# Reshaping a minibinder against a bacterial isoprenoid enzyme

The target is 2-C-methyl-D-erythritol 2,4-cyclodiphosphate synthase, a bacterial enzyme of isoprenoid precursor synthesis.

Target sequence: MRIGLGYDVHKLVENRKLILGGVTIPYEKGLLGHSDADVLLHAIKDALLGAAALGDIGKHFPDTDEKYRGVDSLKLLEEVAKMLLQKGYVVNNIDTTIIAQRPKVASYIEGMRENIAGALDISIHQVNVKATTTEGLGFEGQGEGIAAQAIVSIVIK

Starting minibinder, 63 residues: DVEEEFLRLMVEFEEKKKSDRDKAFFEAMGATFDKVIKKGSPDAEELIRDMIDNLRYKLEKLQ

Backbone model:
């Protein structure tokens, strides 16, 4: 069994959609980034690449490559799953935390789990998503950004 | 009753909404509520309370 860890942060700004785990969440701000800025999926991709010792998302999907500009993070997650399979690994389980003061995201978590499980071709029971605030402290608590953490396990196929 | 409270706030939001973004927010909140109700999971009340909190926050921003 191999374990990977991922962490990502994006700034909240006006005039962008808020997308987490492939779910568009109604809110006045969204996350800033080169792609769809899905901070949860970015953390998961980094964790999966880390578990396989394949580096990080920037190595495989560089911002300077026009073919990845604006690409859906769920499609990139599918690509990471294919890379793991080619190396002889399958995903075992995924646990994640969304760190955000606002909005409340609990109503959207099931959809996130469905999207992640679908992209990785695994059971929804292998994917957990949870959320927490920072109690108003720091950049998450002041509404400046959203962070996400992921821990994953992979096993030999 | 959290369902009745949510629906009352949606009526208030509809009366106050002005922009296309407000209309999109209203429609998205309604769609999410319908999904939560249709599923009828044991945690539906907790989910609706979170949605009420999001809706109250948005209503404060409209003022």
């Amino acid at each position: 069994m191999r374990i990977g860890l991922g962490y990502d942060v994006h700034k909240l700004v006006e005039n962008r959609k808020l997308i987490l785990g492939g779910v568009t969440i109604p809110y006045e701000k969204g996350l800033l980034g080169h792609s769809d800025a899905d901070v949860l999926l970015h953390a998961i991709k980094d964790a999966l690449l880390g578990a396989a010792a394949l580096g990080d998302i920037g190595k495989h999907f560089p911002d300077t490559d026009e073919k990845y500009r604006g690409v859906d993070s769920l499609k990139l997650l599918e690509e990471v799953a294919k890379m793991l399979l080619q190396k002889g690994y399958v995903v075992n389980n995924i646990d994640t935390t969304i760190i955000a003061q606002r909005p409340k995201v609990a109503s959207y978590i099931e959809g996130m789990r469905e999207n992640i499980a679908g992209a990785l071709d695994i059971s929804i029971h292998q994917v957990n998503v949870k959320a927490t605030t920072t109690e108003g402290l720091g950049f998450e608590g002041q509404g400046e950004g959203i962070a996400a953490q992921a821990i994953v396990s992979i096993v030999i196929k | 009753d959290v369902e009745e409270e949510f629906l009352r706030l949606m009526v208030e939001f509809e009366e106050k909404k002005k922009s296309d973004r407000d209309k999109a927010f209203f429609e998205a909140m309604g769609a999410t509520f319908d999904k939560v109700i249709k599923k009828g999971s044991p945690d539906a009340e907790e989910l609706i309370r979170d949605m009420i909190d999001n809706l109250r926050y948005k209503l404060e921003k409209l003022q």

The site combines two target loop segments, P26–E28 and R102–K104, with the helical residues A106, S107, Y108 and E110. The binder's second helix lies against target P26, Y108 and E110, while its third helix covers the rest.

Every structure and binding change here is computed by a predictive model, and none is measured. Each variant is made from, and compared with, the working design, meaning the best one so far.

## The target's proline loop and neighboring helix

The R21Q+M29F+T32N substitutions boost predicted affinity. Binder N32 keeps threonine's contact with target Y108, and its amide adds a hydrogen bond to target S107. F29 replaces a flexible methionine against target P26, a plausible fit because aromatic rings stack well on proline, while Q21 gives up only a glancing contact with target N15. Binder N54 also loses contact with target P103. No single substitution can be credited, and all three enter the working design.

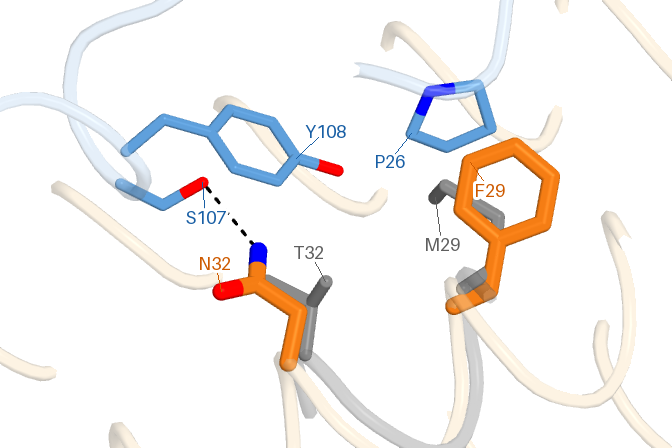
T32N and M29F beside target P26, S107 and Y108, with old side chains gray, new ones orange and target residues blue. The close-ups each come from a single predicted structure, whose polar contacts are dashed; only those that persist from model to model count as bonds in the text.

L47T+K61N probably brings a large loss in predicted affinity. Binder L47 rests on target A106 and S107, whereas the shorter, more polar threonine reaches only S107. Position 61 loses just a faint contact with target E28, so the leucine seems the likelier cause.

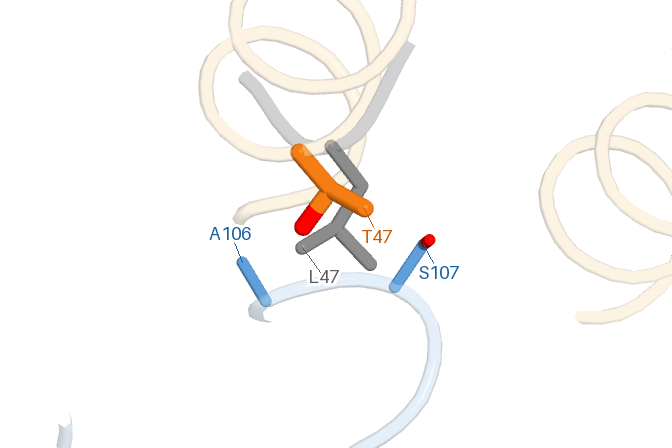
L47T beside target A106 and S107.

The A28T+F29M form is predicted to bind worse than the working design. Binder T28 still meets target P26, but M29 leaves that proline and only grazes target Y108. This suggests that the ring at 29 is useful, although threonine may share the blame. Binder F25 also loses contact with target Y27.

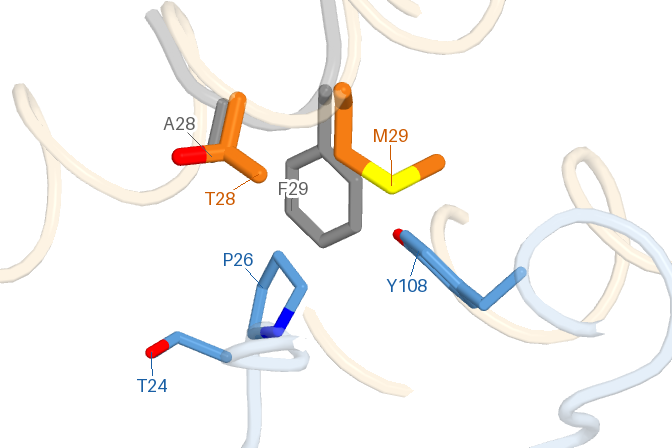
F29M and A28T with target T24, P26 and Y108.

D50N+M51W severely compromises predicted affinity. Binder D50 and M51 normally lie against target K104 and S107, respectively, but this variant cannot be placed reliably on the target. Removing a negative charge near lysine could hurt, as could forcing in a bulky tryptophan.

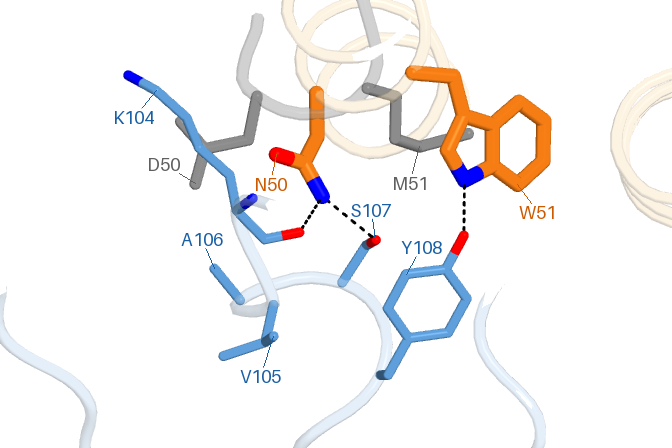
D50N and M51W with the target stretch from K104 to Y108.

For K35R+L47V, the prediction is a probable loss in affinity. Binder R35 trades lysine's faint contacts with target G111 and E114 for a hydrogen bond to the target S107 backbone. V47, like threonine, touches S107 but misses A106. Since valine is nonpolar, reach may matter here as well as hydrophobicity.

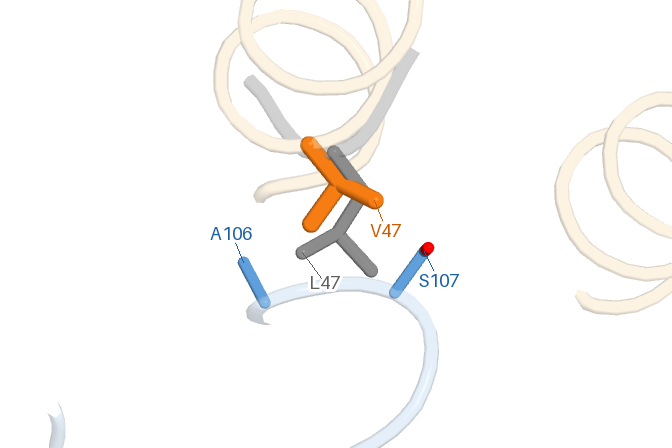
L47V beside target A106 and S107.

## The target loops around Y27 and K104

The F25Y+L47I+K61Y form is predicted to perform far worse than the working design. Binder Y25 retains packing against target P26 and Y27 and adds hydrogen bonds to the backbone of target Y27 and E28. Y61 settles against target E28, which lysine only brushed. I47, however, loses target A106, hinting that leucine's shape matters. Added contacts do not guarantee a better design.

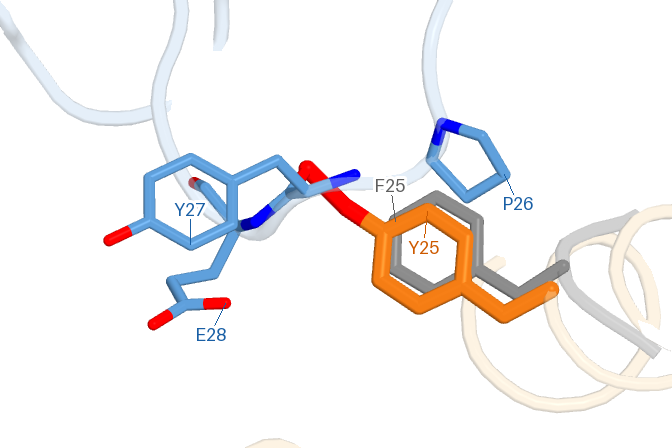
F25Y with target P26, Y27 and E28.

K39A+D50Y sharply reduces predicted affinity. Alanine cannot form binder K39's salt bridge with target E110, and tyrosine puts a large neutral ring where D50 met target K104. Either could be responsible, and there is no dependable model of the complex to separate them.

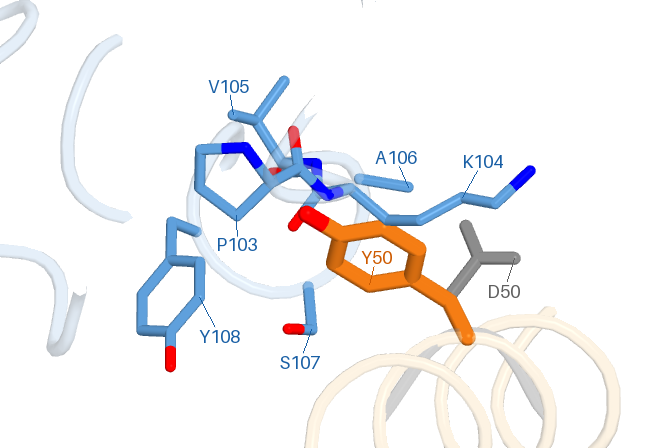
D50Y, overlaid on the earlier design's pose, with target P103 through Y108.

Q21N+F25I+D53E probably lowers modelled affinity. Binder position 21 makes no lasting contact either way. I25 keeps target P26 but loses Y27, while E53 stays against target K104 but loses aspartate's salt bridge to R102. Either loss could contribute, and binder N54's regained contact with target P103 does not appear to compensate.

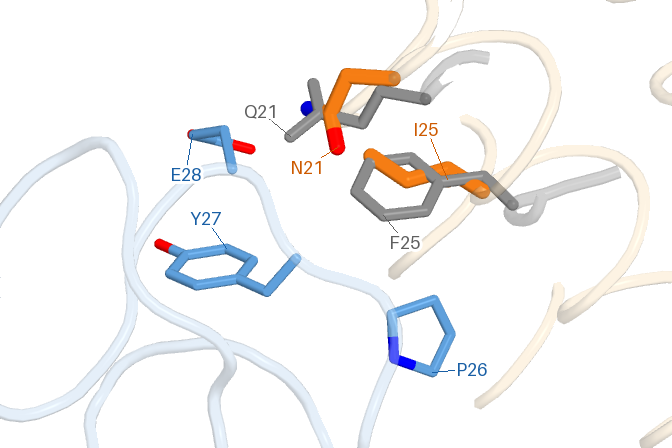
F25I and Q21N with target P26, Y27 and E28.

The F25K form is predicted to bind far worse than the working design. The lysine still touches target P26, and it gains a hydrogen bond to the target Y27 backbone and a salt bridge with target E28. It no longer packs against Y27, however. Exposed polar interactions compete with water, and here they seem a poor exchange for a nonpolar ring.

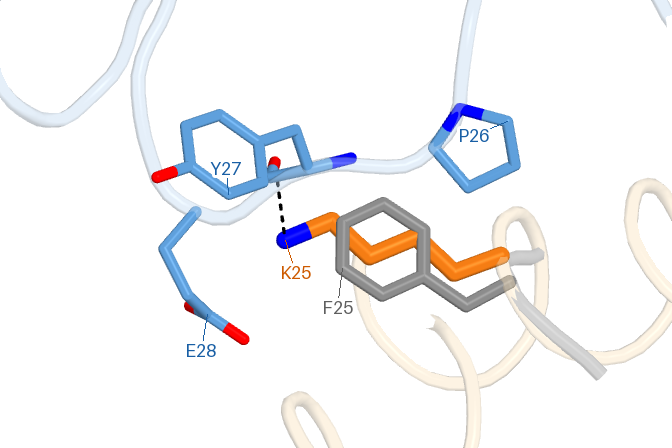
F25K with target P26, Y27 and E28.

A28F+D53Y+Y57R greatly weakens predicted binding and leaves the pose uncertain. In the working design, binder A28 touches target P26, D53 pairs with target R102, and Y57 lies against target Y27 and R102 while hydrogen bonding to E28. Removing an acid and adding an arginine near R102 may create repulsion, and the new rings may crowd the interface.

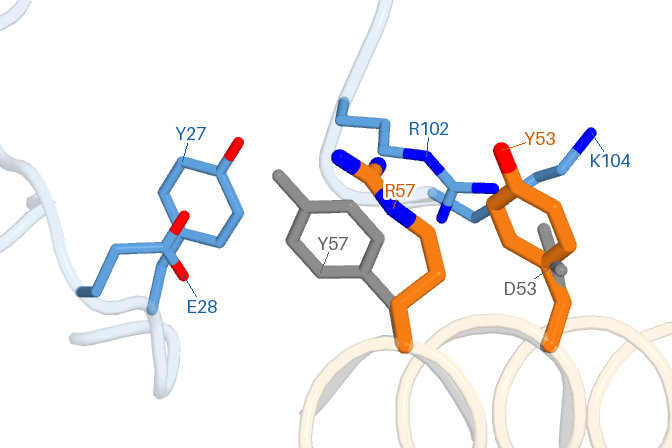
Y57R and D53Y, overlaid on the earlier design's pose, with target Y27, E28, R102 and K104.

## Along the binder's second helix

D1G+A28E probably makes no real difference to predicted affinity. Binder position 1 has no stable target contact before or after, and glutamate at 28 touches target P26 as alanine does. That position apparently has room for a flexible side chain. Neither substitution is kept.

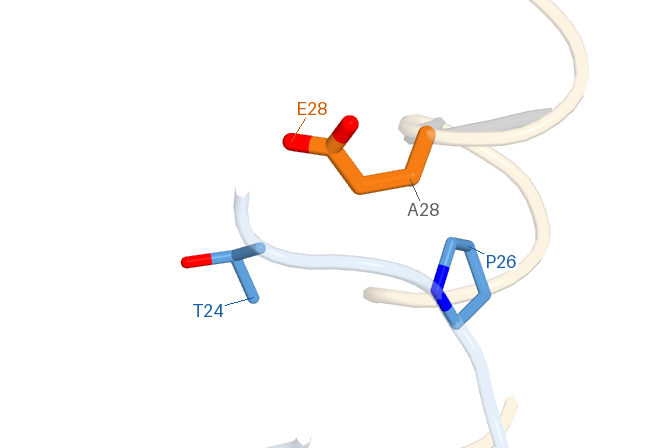
A28E beside target T24 and P26.

The A24R+K39R form is predicted to bind better than the working design. Binder position 24 makes no persistent contact as either residue. R39 still lies against target E110, though without lysine's salt bridge in this model. The contacts do not explain the gain, but both substitutions are carried forward.

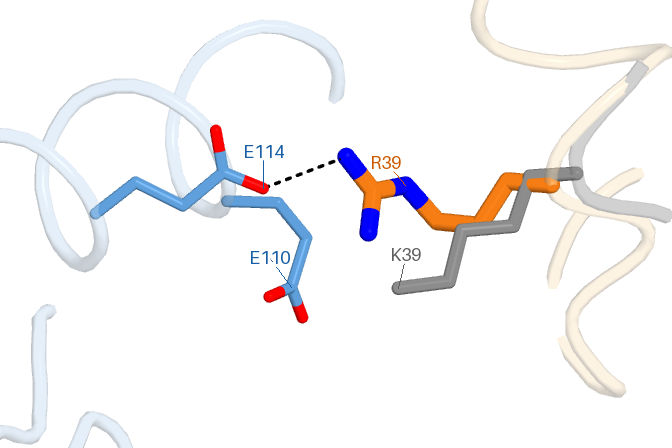
K39R with target E110 and E114.

F25I alone compromises predicted affinity. Isoleucine touches both target P26 and Y27 here, as phenylalanine does, so the cost may lie in how a branched side chain fits compared with a flat ring. Elsewhere, binder Y57 loses its hydrogen bond to target E28, binder Q21 gains one to that residue's backbone, and binder D53 gains a salt bridge with target K104.

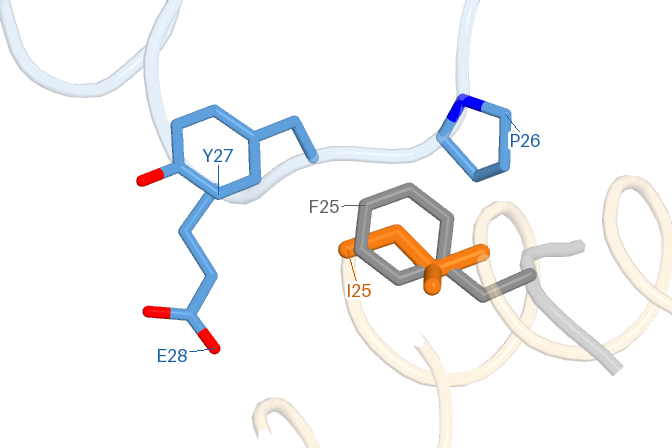
F25I with target P26, Y27 and E28.

## Across the binder's two contact helices

K58I probably brings a gain in predicted affinity. The binder lysine has no regular partner on the target, whereas isoleucine packs against target Y27, plausibly extending the nonpolar surface around that tyrosine. Binder D50 and D53 also gain salt bridges with target K104, and binder Y57 gains packing against target E28. K58I joins the working design.

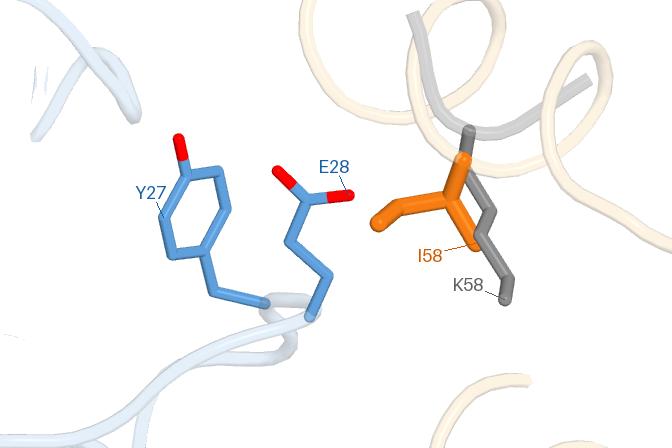
K58I beside target Y27 and E28.

The A28E+D53E form is predicted to perform on a par with the working design. Binder position 28 again keeps its contact with target P26. E53 stays against target K104 but loses the salt bridges to R102 and K104, and binder D50 loses its own to K104. These particular ion pairs may therefore contribute little. The variant is not kept.

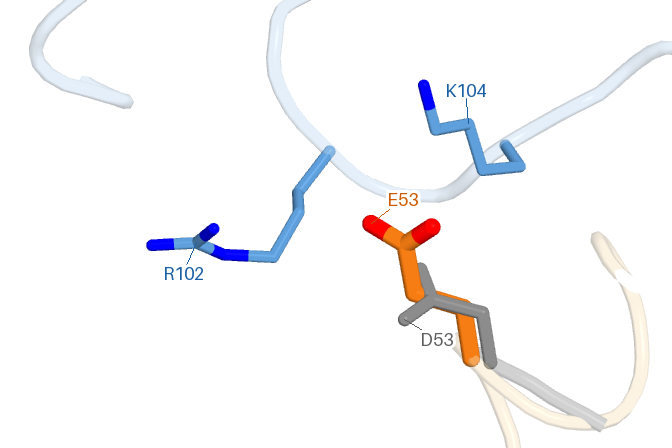
D53E with target R102 and K104.

N32Y+R39F+L47V severely compromises predicted affinity, and no trustworthy pose emerges. It replaces the binder amide that bonds to target S107, the charge now paired with target E110, and the leucine that spans target A106 and S107. All face the same target helix, but their effects cannot be separated.

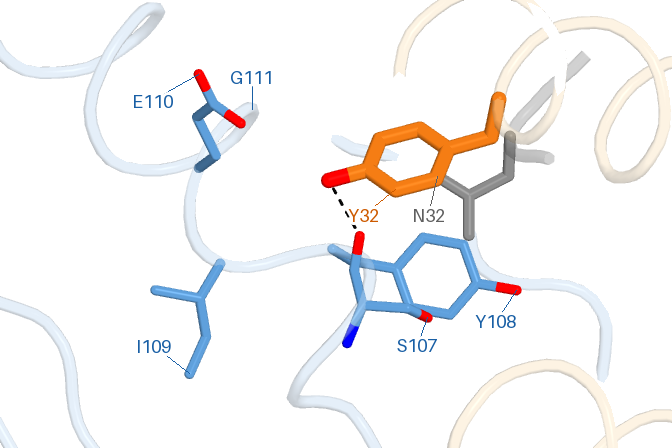
N32Y with the target stretch from S107 to G111.

On the current working design, F25I probably means a loss in predicted affinity. Isoleucine retains target P26 and loses Y27, while binder N54 and I58 pick up contacts with target P103 and E28, respectively. Since isoleucine falls short with or without the Y27 contact, phenylalanine's overall fit seems the better explanation.

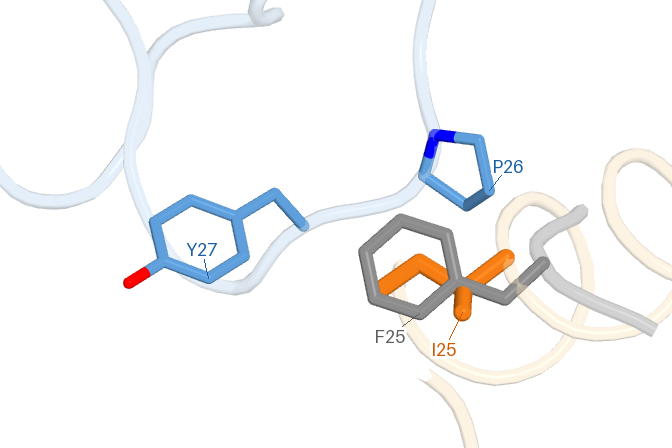
F25I beside target P26 and Y27.

## The whole interface

The best design is the K58I variant, which carries R21Q+A24R+M29F+T32N+K39R+K58I relative to the start. It is predicted to bind far better than the starting design, and its interface is modelled with confidence.

Final sequence: DVEEEFLRLMVEFEEKKKSDQDKRFFEAFGANFDKVIKRGSPDAEELIRDMIDNLRYILEKLQ

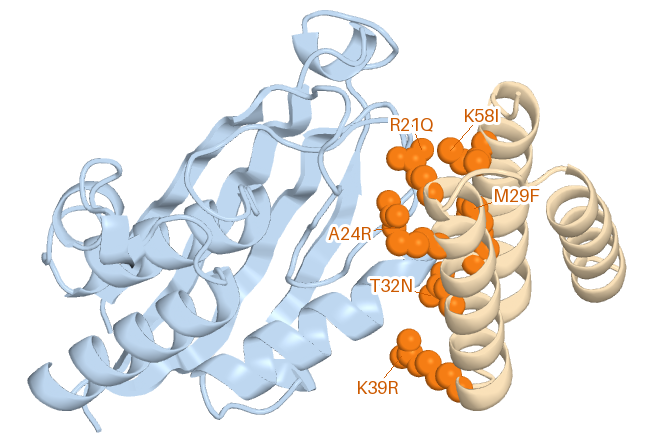
The final complex, with the target pale blue, the binder pale orange and side chains that differ from the start as orange spheres.

The predictions favor nonpolar cover for target P26 and Y27. Phenylalanine at binder position 25 and isoleucine at 58 have the clearest support, since single substitutions test them, while binder F29 and Y57 complete the patch. Against the target helix, grouped substitutions point to leucine at 47, a hydrogen-bonding asparagine at 32 and a basic residue at 39. Near target R102 and K104, the favored designs keep acids at 50 and 53, alongside M51 and N54, although individual salt bridges appear dispensable. Binder position 28 seems to accept alanine or glutamate.

The predictions argue against trading the ring at 25 for a charged or branched side chain, and against β-branched residues at 47. They also disfavor combinations that put bulky aromatics at 32, 39, 50, 51 or 53 while removing charges that complement the target.